# Shaping a helical minibinder against a rhodanese-related sulfurtransferase

The starting design is a 67-residue minibinder that lays two helices against a rhodanese-related sulfurtransferase from Actinomycetes.

Target sequence: MTSTDTPDETPGETPAGAPGIDGLLARAREQIDRVTPAQALAEAGDGALIVDTRPVEQRARHGEVDLPGVLVVDRNVLEWRLDPSSGAALPQADAAARVLVLCQQGYSSSLAAQALREIGVRRAGDVVGGFEAWLADGLPVRAWDSSPEAVTGAT

Starting design: SELERLMRKYEEFKEIYATYERSLERYIREGGPGDERVLWRKWMLDWLERRMAELEEEIEEERRREQ

In silico complex, binder last:
Amino acid sequence: MTSTDTPDETPGETPAGAPGIDGLLARAREQIDRVTPAQALAEAGDGALIVDTRPVEQRARHGEVDLPGVLVVDRNVLEWRLDPSSGAALPQADAAARVLVLCQQGYSSSLAAQALREIGVRRAGDVVGGFEAWLADGLPVRAWDSSPEAVTGAT
Amino acid sequence: SELERLMRKYEEFKEIYATYERSLERYIREGGPGDERVLWRKWMLDWLERRMAELEEEIEEERRREQ
Repeated sequence: MTSTDTPDETPGETPAGAPGIDGLLARAREQIDRVTPAQALAEAGDGALIVDTRPVEQRARHGEVDLPGVLVVDRNVLEWRLDPSSGAALPQADAAARVLVLCQQGYSSSLAAQALREIGVRRAGDVVGGFEAWLADGLPVRAWDSSPEAVTGAT
Repeated sequence: SELERLMRKYEEFKEIYATYERSLERYIREGGPGDERVLWRKWMLDWLERRMAELEEEIEEERRREQ
């Protein structure tokens, strides 16, 4: 009933202006599955793979998730590490894996989860609110450990 | 409300507890009570019990505030 229709836009097309980061996040979140920290803990008990993409500085400052099987993978190499067909895949890489990406506040993880879905990790999702929400919810945490085993090939 | 938020969080922890109870039972059958997976799950269930007890106290305090 208004004449303010946007005549050049169709679903999935870029208008004359770019959508900005908020638009990109919104689209990513429509295509992925997002879980609370509590849900992520429950899914880890049933085999989900929590992947922490936070750089060493954040992990050193704020701590790490205290669960077995959590992977630390630098955001810059994430897609290669989790693509089973790449030359750089981790042993845990599996197209059928339930991967839950964790960042500090739950923003970059949404983009990362979308990227993983685009390369074939179809059950990828992320943790709402990131490590800060995990910590605020009182879930298991430990101090960062600088031992060689805690370094997972970040470049 | 704050009370509703706390009660939802408590119900979420109950569901997590059930998940870990099921995997504990499975791993006892597969590897016996001394299996490393069993021992870790016992630690997690104990941790969850303590965390849920803390939430029960928070809920009770919030109910008194809202009276």

On the binder's first helix, Ile16, Thr19 and Tyr20 cover the target's helical stretch from Ala38 to Asp46, while Lys9 pairs with target Asp137 and Phe13 meets target Leu139. On the second, Trp40, Met44 and Trp47 rest on the target loops at Leu67–Pro68 and Gly138–Pro140. All structures and binding effects here are model predictions, so experiments might show something different.

Each candidate modifies the working design, meaning the best so far, and is compared with it.

## The Pro140 loop and the Ala42 helix

Proline in place of binder Trp47 is predicted to impair binding. The tryptophan lies across target Gly138, Leu139 and Pro140, whereas the proline candidate cannot be placed reliably on the target. Proline probably both removes that cover and distorts the helix, since it lacks a backbone amide hydrogen.

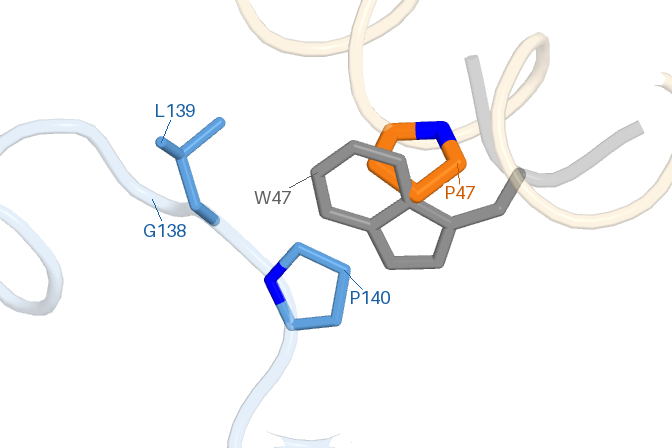
Proline (orange) in place of binder Trp47 (gray), with target Gly138, Leu139 and Pro140 in blue. In every panel, a dashed line is a polar contact in that particular model; the description keeps to bonds found in a majority of the models.

With valine in place of binder Thr19, predicted affinity is much higher. Threonine touches target Ala42, Gly45 and Asp46; valine concentrates on Ala42, and binder Arg41 gains a hydrogen bond to the target's Gly45 backbone. Exchanging a hydroxyl for a methyl preserves the shape and plausibly suits the nonpolar alanine better. Val19 enters the working design.

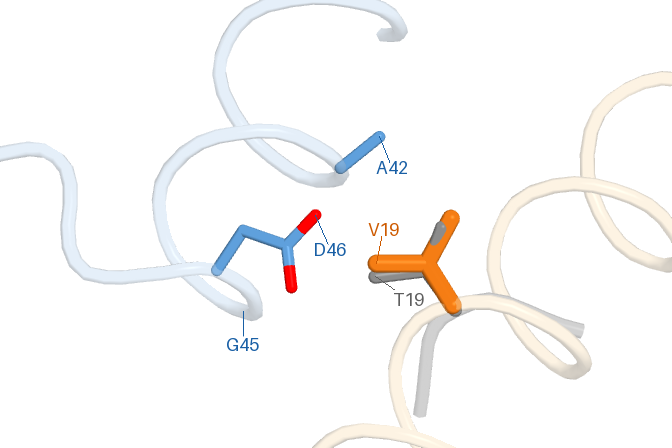
Valine in place of binder Thr19, beside target Ala42, Gly45 and Asp46.

Arginine in place of binder Glu12 is expected to hurt. Both side chains only graze target Ala38, so the contacts do not explain the cost of this charge reversal. Glu12 stays.

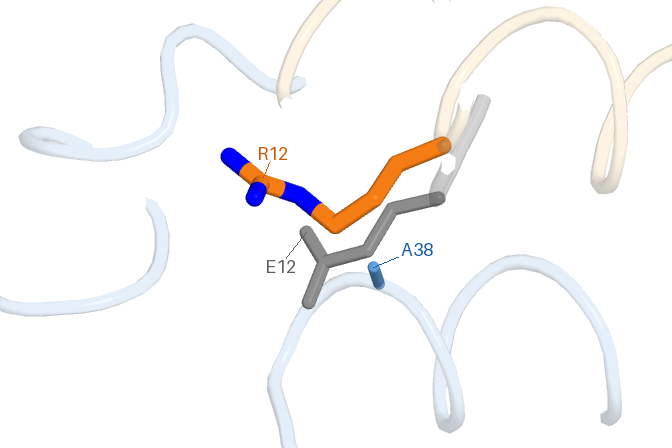
Arginine in place of binder Glu12, near target Ala38.

Lysine in place of binder Val19 makes the modelled interaction much weaker. It trades packing against target Ala42 for a salt bridge to Asp46, and binder Lys9 gains another with target Asp137. However, binder Tyr20 loses its packing against target Leu41, and binder Ser23 its hydrogen bond to target Gly45. Exposed charge pairs seem to be poor compensation for a close nonpolar fit, and Val19 remains.

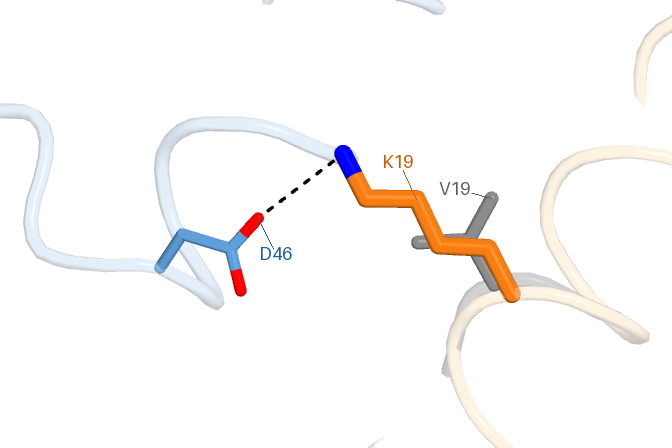
Lysine in place of binder Val19 near target Asp46, with the old binder laid onto the new pose.

## Around target Leu41 and Gly45

Phenylalanine in place of binder Met44 is disfavored by the calculation. Methionine reaches target Leu41, Leu67 and Pro140, while the ring meets Leu41 and Ala42. Binder Ser23 and Arg41 also lose their hydrogen bonds to the target's Gly45 backbone. A rigid ring may fit poorly where a flexible chain can bend, and the candidate is dropped.

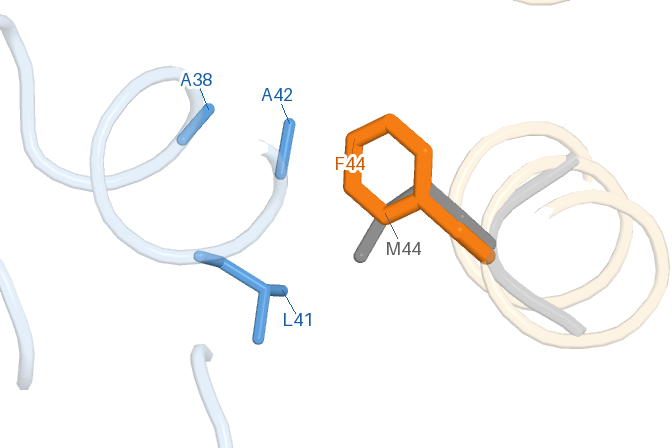
Phenylalanine in place of binder Met44 near target Ala38, Leu41 and Ala42, with the old binder laid onto the new pose.

Alanine in place of binder Ser23 is predicted to improve binding. Serine's hydrogen bond to the target's Gly45 backbone gives way to a faint contact, while binder Trp40 gains packing against target Ala44. That bond may be worth little in competition with water, and the neighboring packing may matter more. Ala23 is carried forward.

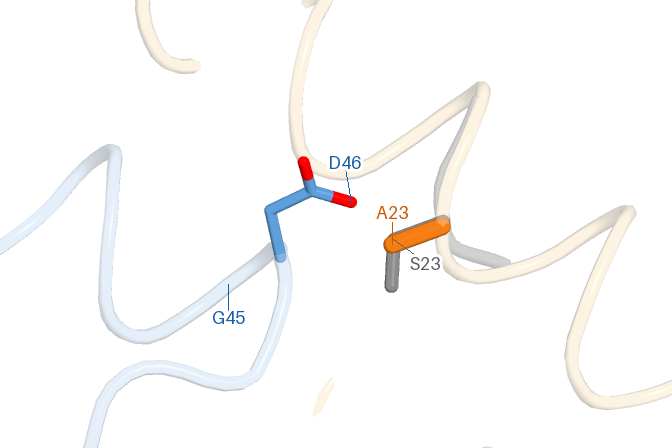
Alanine in place of binder Ser23, beside target Gly45 and Asp46.

The next candidate puts leucine in place of binder Lys9 and alanine in place of Ile16, and the modelled interaction gets stronger. Leucine rests against target Asp137, whose backbone the lysine hydrogen-bonds in the working design. Alanine keeps only Ala42 of isoleucine's target partners, Ala38, Leu41 and Ala42. Elsewhere, binder Arg5 gains a salt bridge to target Asp137 and binder Glu12 a hydrogen bond and packing with target Thr36, while binder Trp43 leaves target Asp66.

A smaller residue at 16 might let the helix settle more comfortably, but neither substitution can be credited separately. Both join the working design.

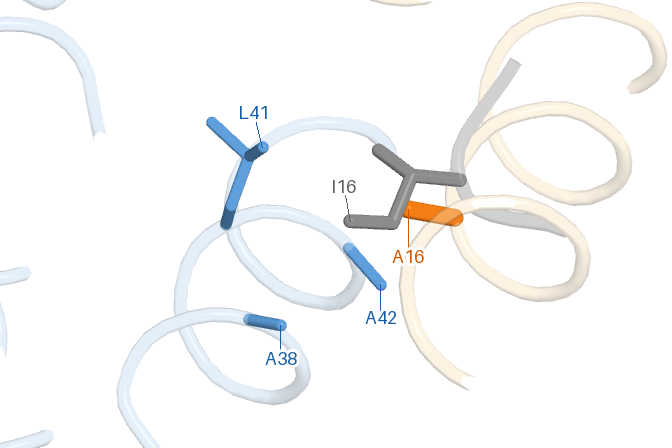
Alanine in place of binder Ile16, facing target Ala38, Leu41 and Ala42.

On this updated design, phenylalanine in place of binder Met44 gives much lower predicted affinity. This time the ring keeps methionine's target partners, Leu41, Leu67 and Pro140, although binder Trp47 loses target Gly138. That loss hardly explains so large a penalty; crowding is a possible cause. Met44 stays.

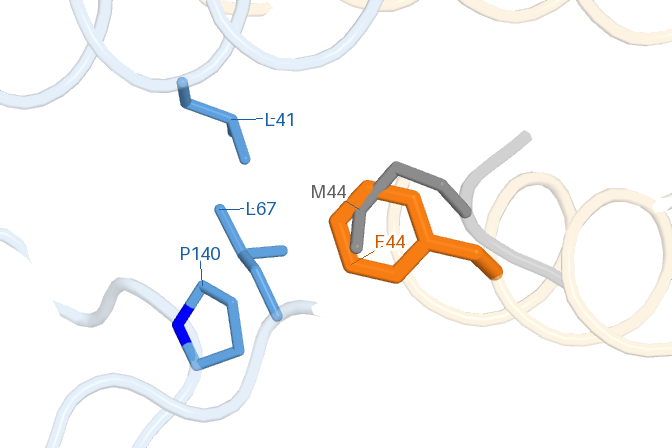
Phenylalanine in place of binder Met44, among target Leu41, Leu67 and Pro140.

Valine in place of binder Met44 leaves predicted affinity about the same. It only brushes target Leu41 and Leu67 and gives up Pro140, which binder Trp43 picks up. The site appears to tolerate a smaller side chain more readily than a bulky ring. With no clear gain, the working design keeps methionine.

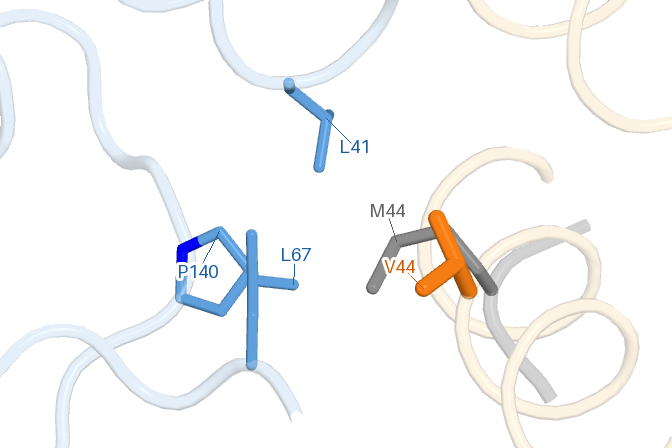
Valine in place of binder Met44, with target Leu41, Leu67 and Pro140.

## The aromatic residues facing the target loops

Tyrosine in place of binder Phe13 is expected to hurt. Phenylalanine contacts target Ala38, Leu41 and Leu139; tyrosine retains only Leu139 and hydrogen-bonds to the target's Asp137 backbone. Binder Arg51 loses its own bond to that backbone, so the hydroxyl seems to exchange one polar contact for another at the expense of packing. Phe13 is retained.

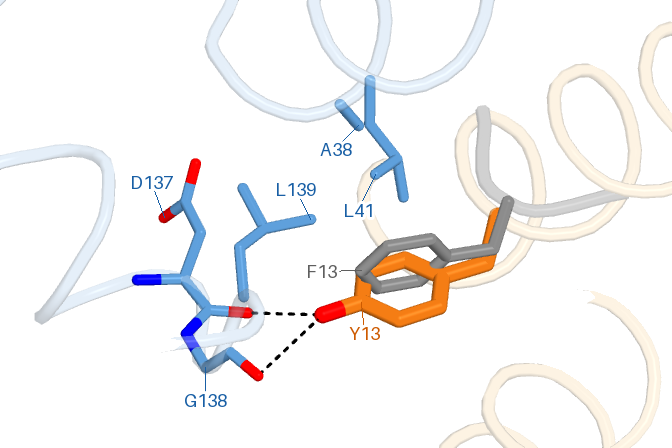
Tyrosine in place of binder Phe13, with target Ala38, Leu41 and Asp137 through Leu139.

Valine in place of binder Ala16, together with methionine in place of Trp47, is strongly disfavored by the calculation. Valine adds target Ala38 and Leu41 to the Ala42 contact, while methionine holds target Pro140 but loses Gly138 and Leu139. Binder Phe13, Val19 and Tyr20 each lose some packing too. Extra bulk at 16, reduced loop coverage at 47 or both could be responsible, and neither is kept.

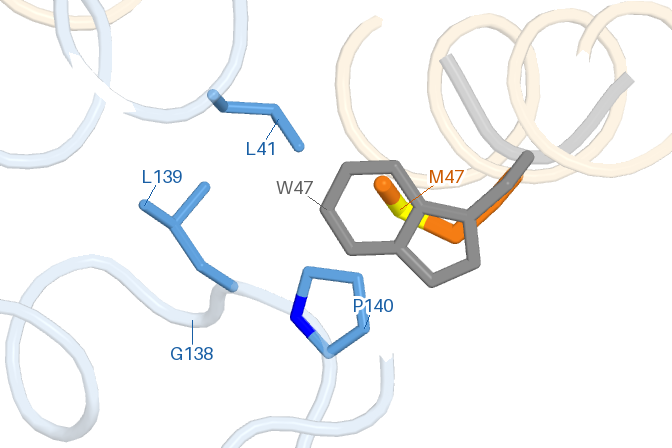
Methionine in place of binder Trp47, with target Leu41, Gly138, Leu139 and Pro140.

With threonine in place of binder Ala23 and phenylalanine in place of Trp47, the modelled interaction is about as strong as before. Threonine reaches target Asp46, where alanine merely skims Gly45. Phenylalanine loses target Gly138 but still covers Leu139 and Pro140, suggesting that a smaller aromatic can do much of tryptophan's job. The pair is not adopted.

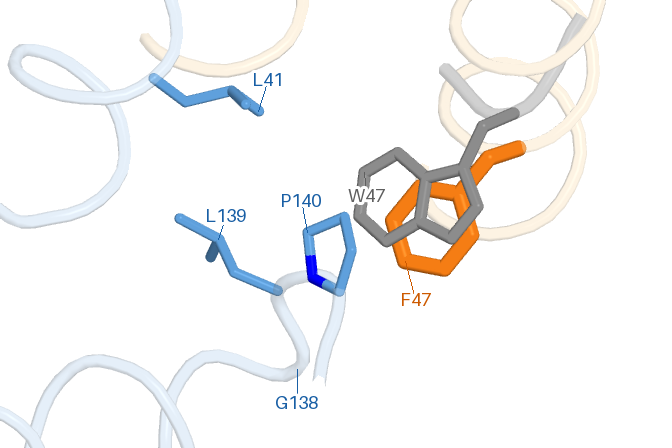
Phenylalanine in place of binder Trp47, with target Leu41, Gly138, Leu139 and Pro140.

Combining valine in place of binder Met44 with phenylalanine in place of Trp47 also has little effect on predicted affinity. Valine retains only target Leu41, and the ring keeps target Leu139 and Pro140. Binder Trp43 again picks up Pro140, perhaps offsetting losses that include the salt bridge from binder Arg5 to target Asp137. The working design is unchanged.

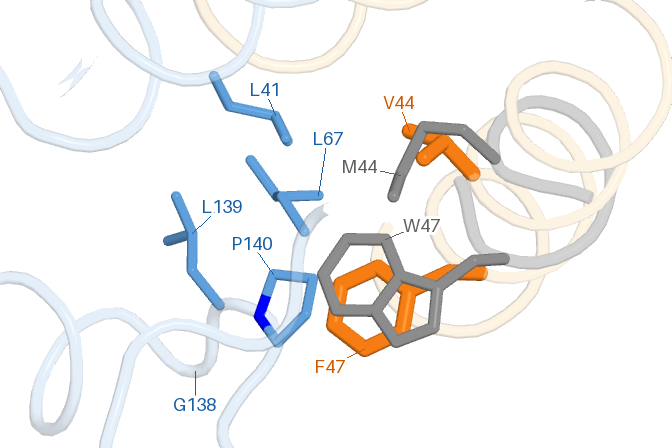
Valine in place of binder Met44 and phenylalanine in place of Trp47, with target Leu41, Leu67 and Gly138 through Pro140.

Valine in place of binder Trp40 is expected to make little difference. It keeps target Pro68 but gives up Ala44 and Gly45, and binder Met44 loses target Pro140. The large ring thus appears dispensable, which also cautions against crediting its Ala44 contact for the earlier gain at binder position 23. Trp40 stays.

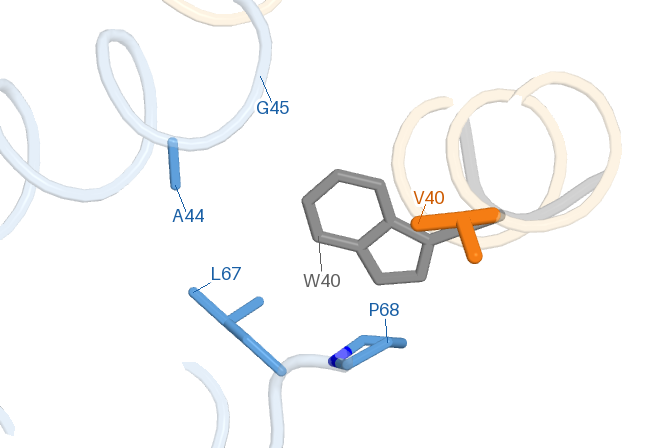
Valine in place of binder Trp40, near target Ala44, Gly45, Leu67 and Pro68.

## The edges near target Asp46 and Asp137

Threonine in place of binder Ala23, now alone, is neither favored nor disfavored by the calculation. It again meets target Asp46, and binder Val19 gains target Gly45, but binder Glu12, Tyr20 and Met44 each shed a contact. Since threonine matches alanine, a hydroxyl alone is unlikely to explain serine's poorer showing. Ala23 remains.

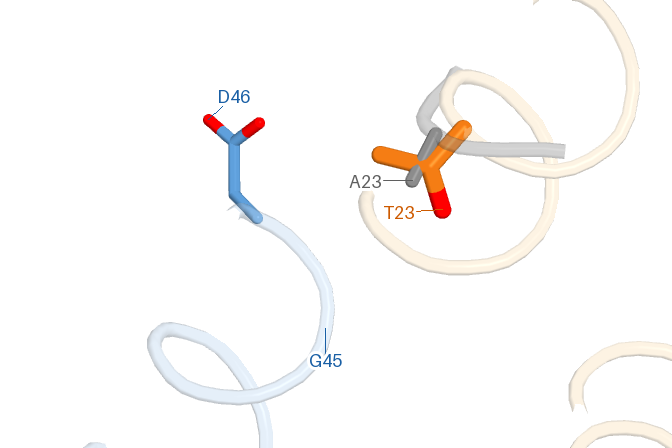
Threonine in place of binder Ala23, beside target Gly45 and Asp46.

Glutamate in place of binder Met7 plus threonine in place of Ala23 leaves predicted binding essentially unchanged. Neither residue at position 7 has a lasting contact with the target, and the other shifts repeat those of threonine alone. Position 7 appears to lie outside the interface, and neither substitution is kept.

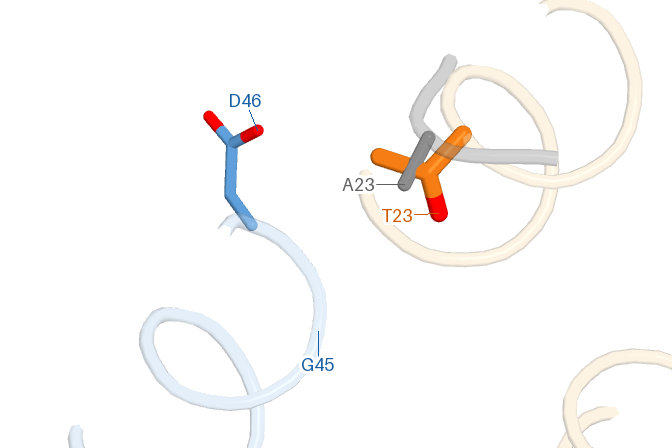
Target Gly45 and Asp46, with threonine in place of binder Ala23.

With methionine in place of binder Arg26 and histidine in place of Arg51, predicted affinity holds roughly steady. Methionine abandons the salt bridge to target Asp46. Histidine only grazes target Gly138, losing arginine's hydrogen bonds to the Asp137 and Gly138 backbone. These polar contacts may add little over hydration by water, although the pairing could mask opposing effects. Both arginines stay.

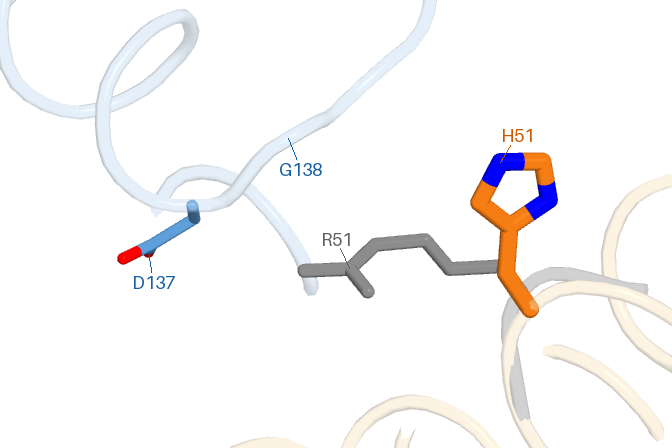
Histidine in place of binder Arg51, near target Asp137 and Gly138.

## The interface as a whole

The best design overall carries leucine in place of Lys9, alanine in place of Ile16, valine in place of Thr19 and alanine in place of Ser23. Its predicted binding is far better than the starting design's, and its interface is modelled with confidence.

Final design: SELERLMRLYEEFKEAYAVYERALERYIREGGPGDERVLWRKWMLDWLERRMAELEEEIEEERRREQ

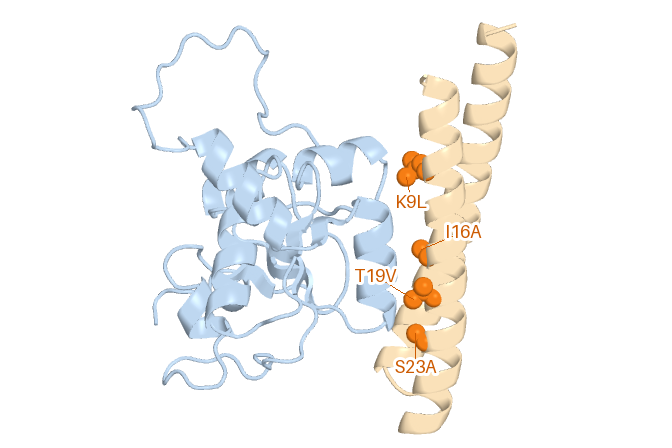
The final complex, with the target pale blue, the binder pale orange and side chains that differ from the start as orange spheres.

The predictions favor a closely fitting nonpolar face over target Ala38, Leu41 and Ala42. On the binder, that means valine at 19, the clearest single gain, phenylalanine at 13, and alanine at 16 together with leucine at 9. Alanine or threonine suits position 23. Binder Tyr20 hydrogen-bonds to the target backbone at Leu41 and Gly45, though no candidate tests its importance.

Over the target loops, the predictions favor methionine or valine at binder position 44 and an aromatic ring at 47, while position 40 tolerates a smaller residue. They argue against proline at 47, phenylalanine at 44, lysine at 19, tyrosine at 13, arginine at 12, and valine at 16 combined with methionine at 47. On this surface, they disfavor the hydrogen bonds and salt bridges that come at the cost of central nonpolar packing.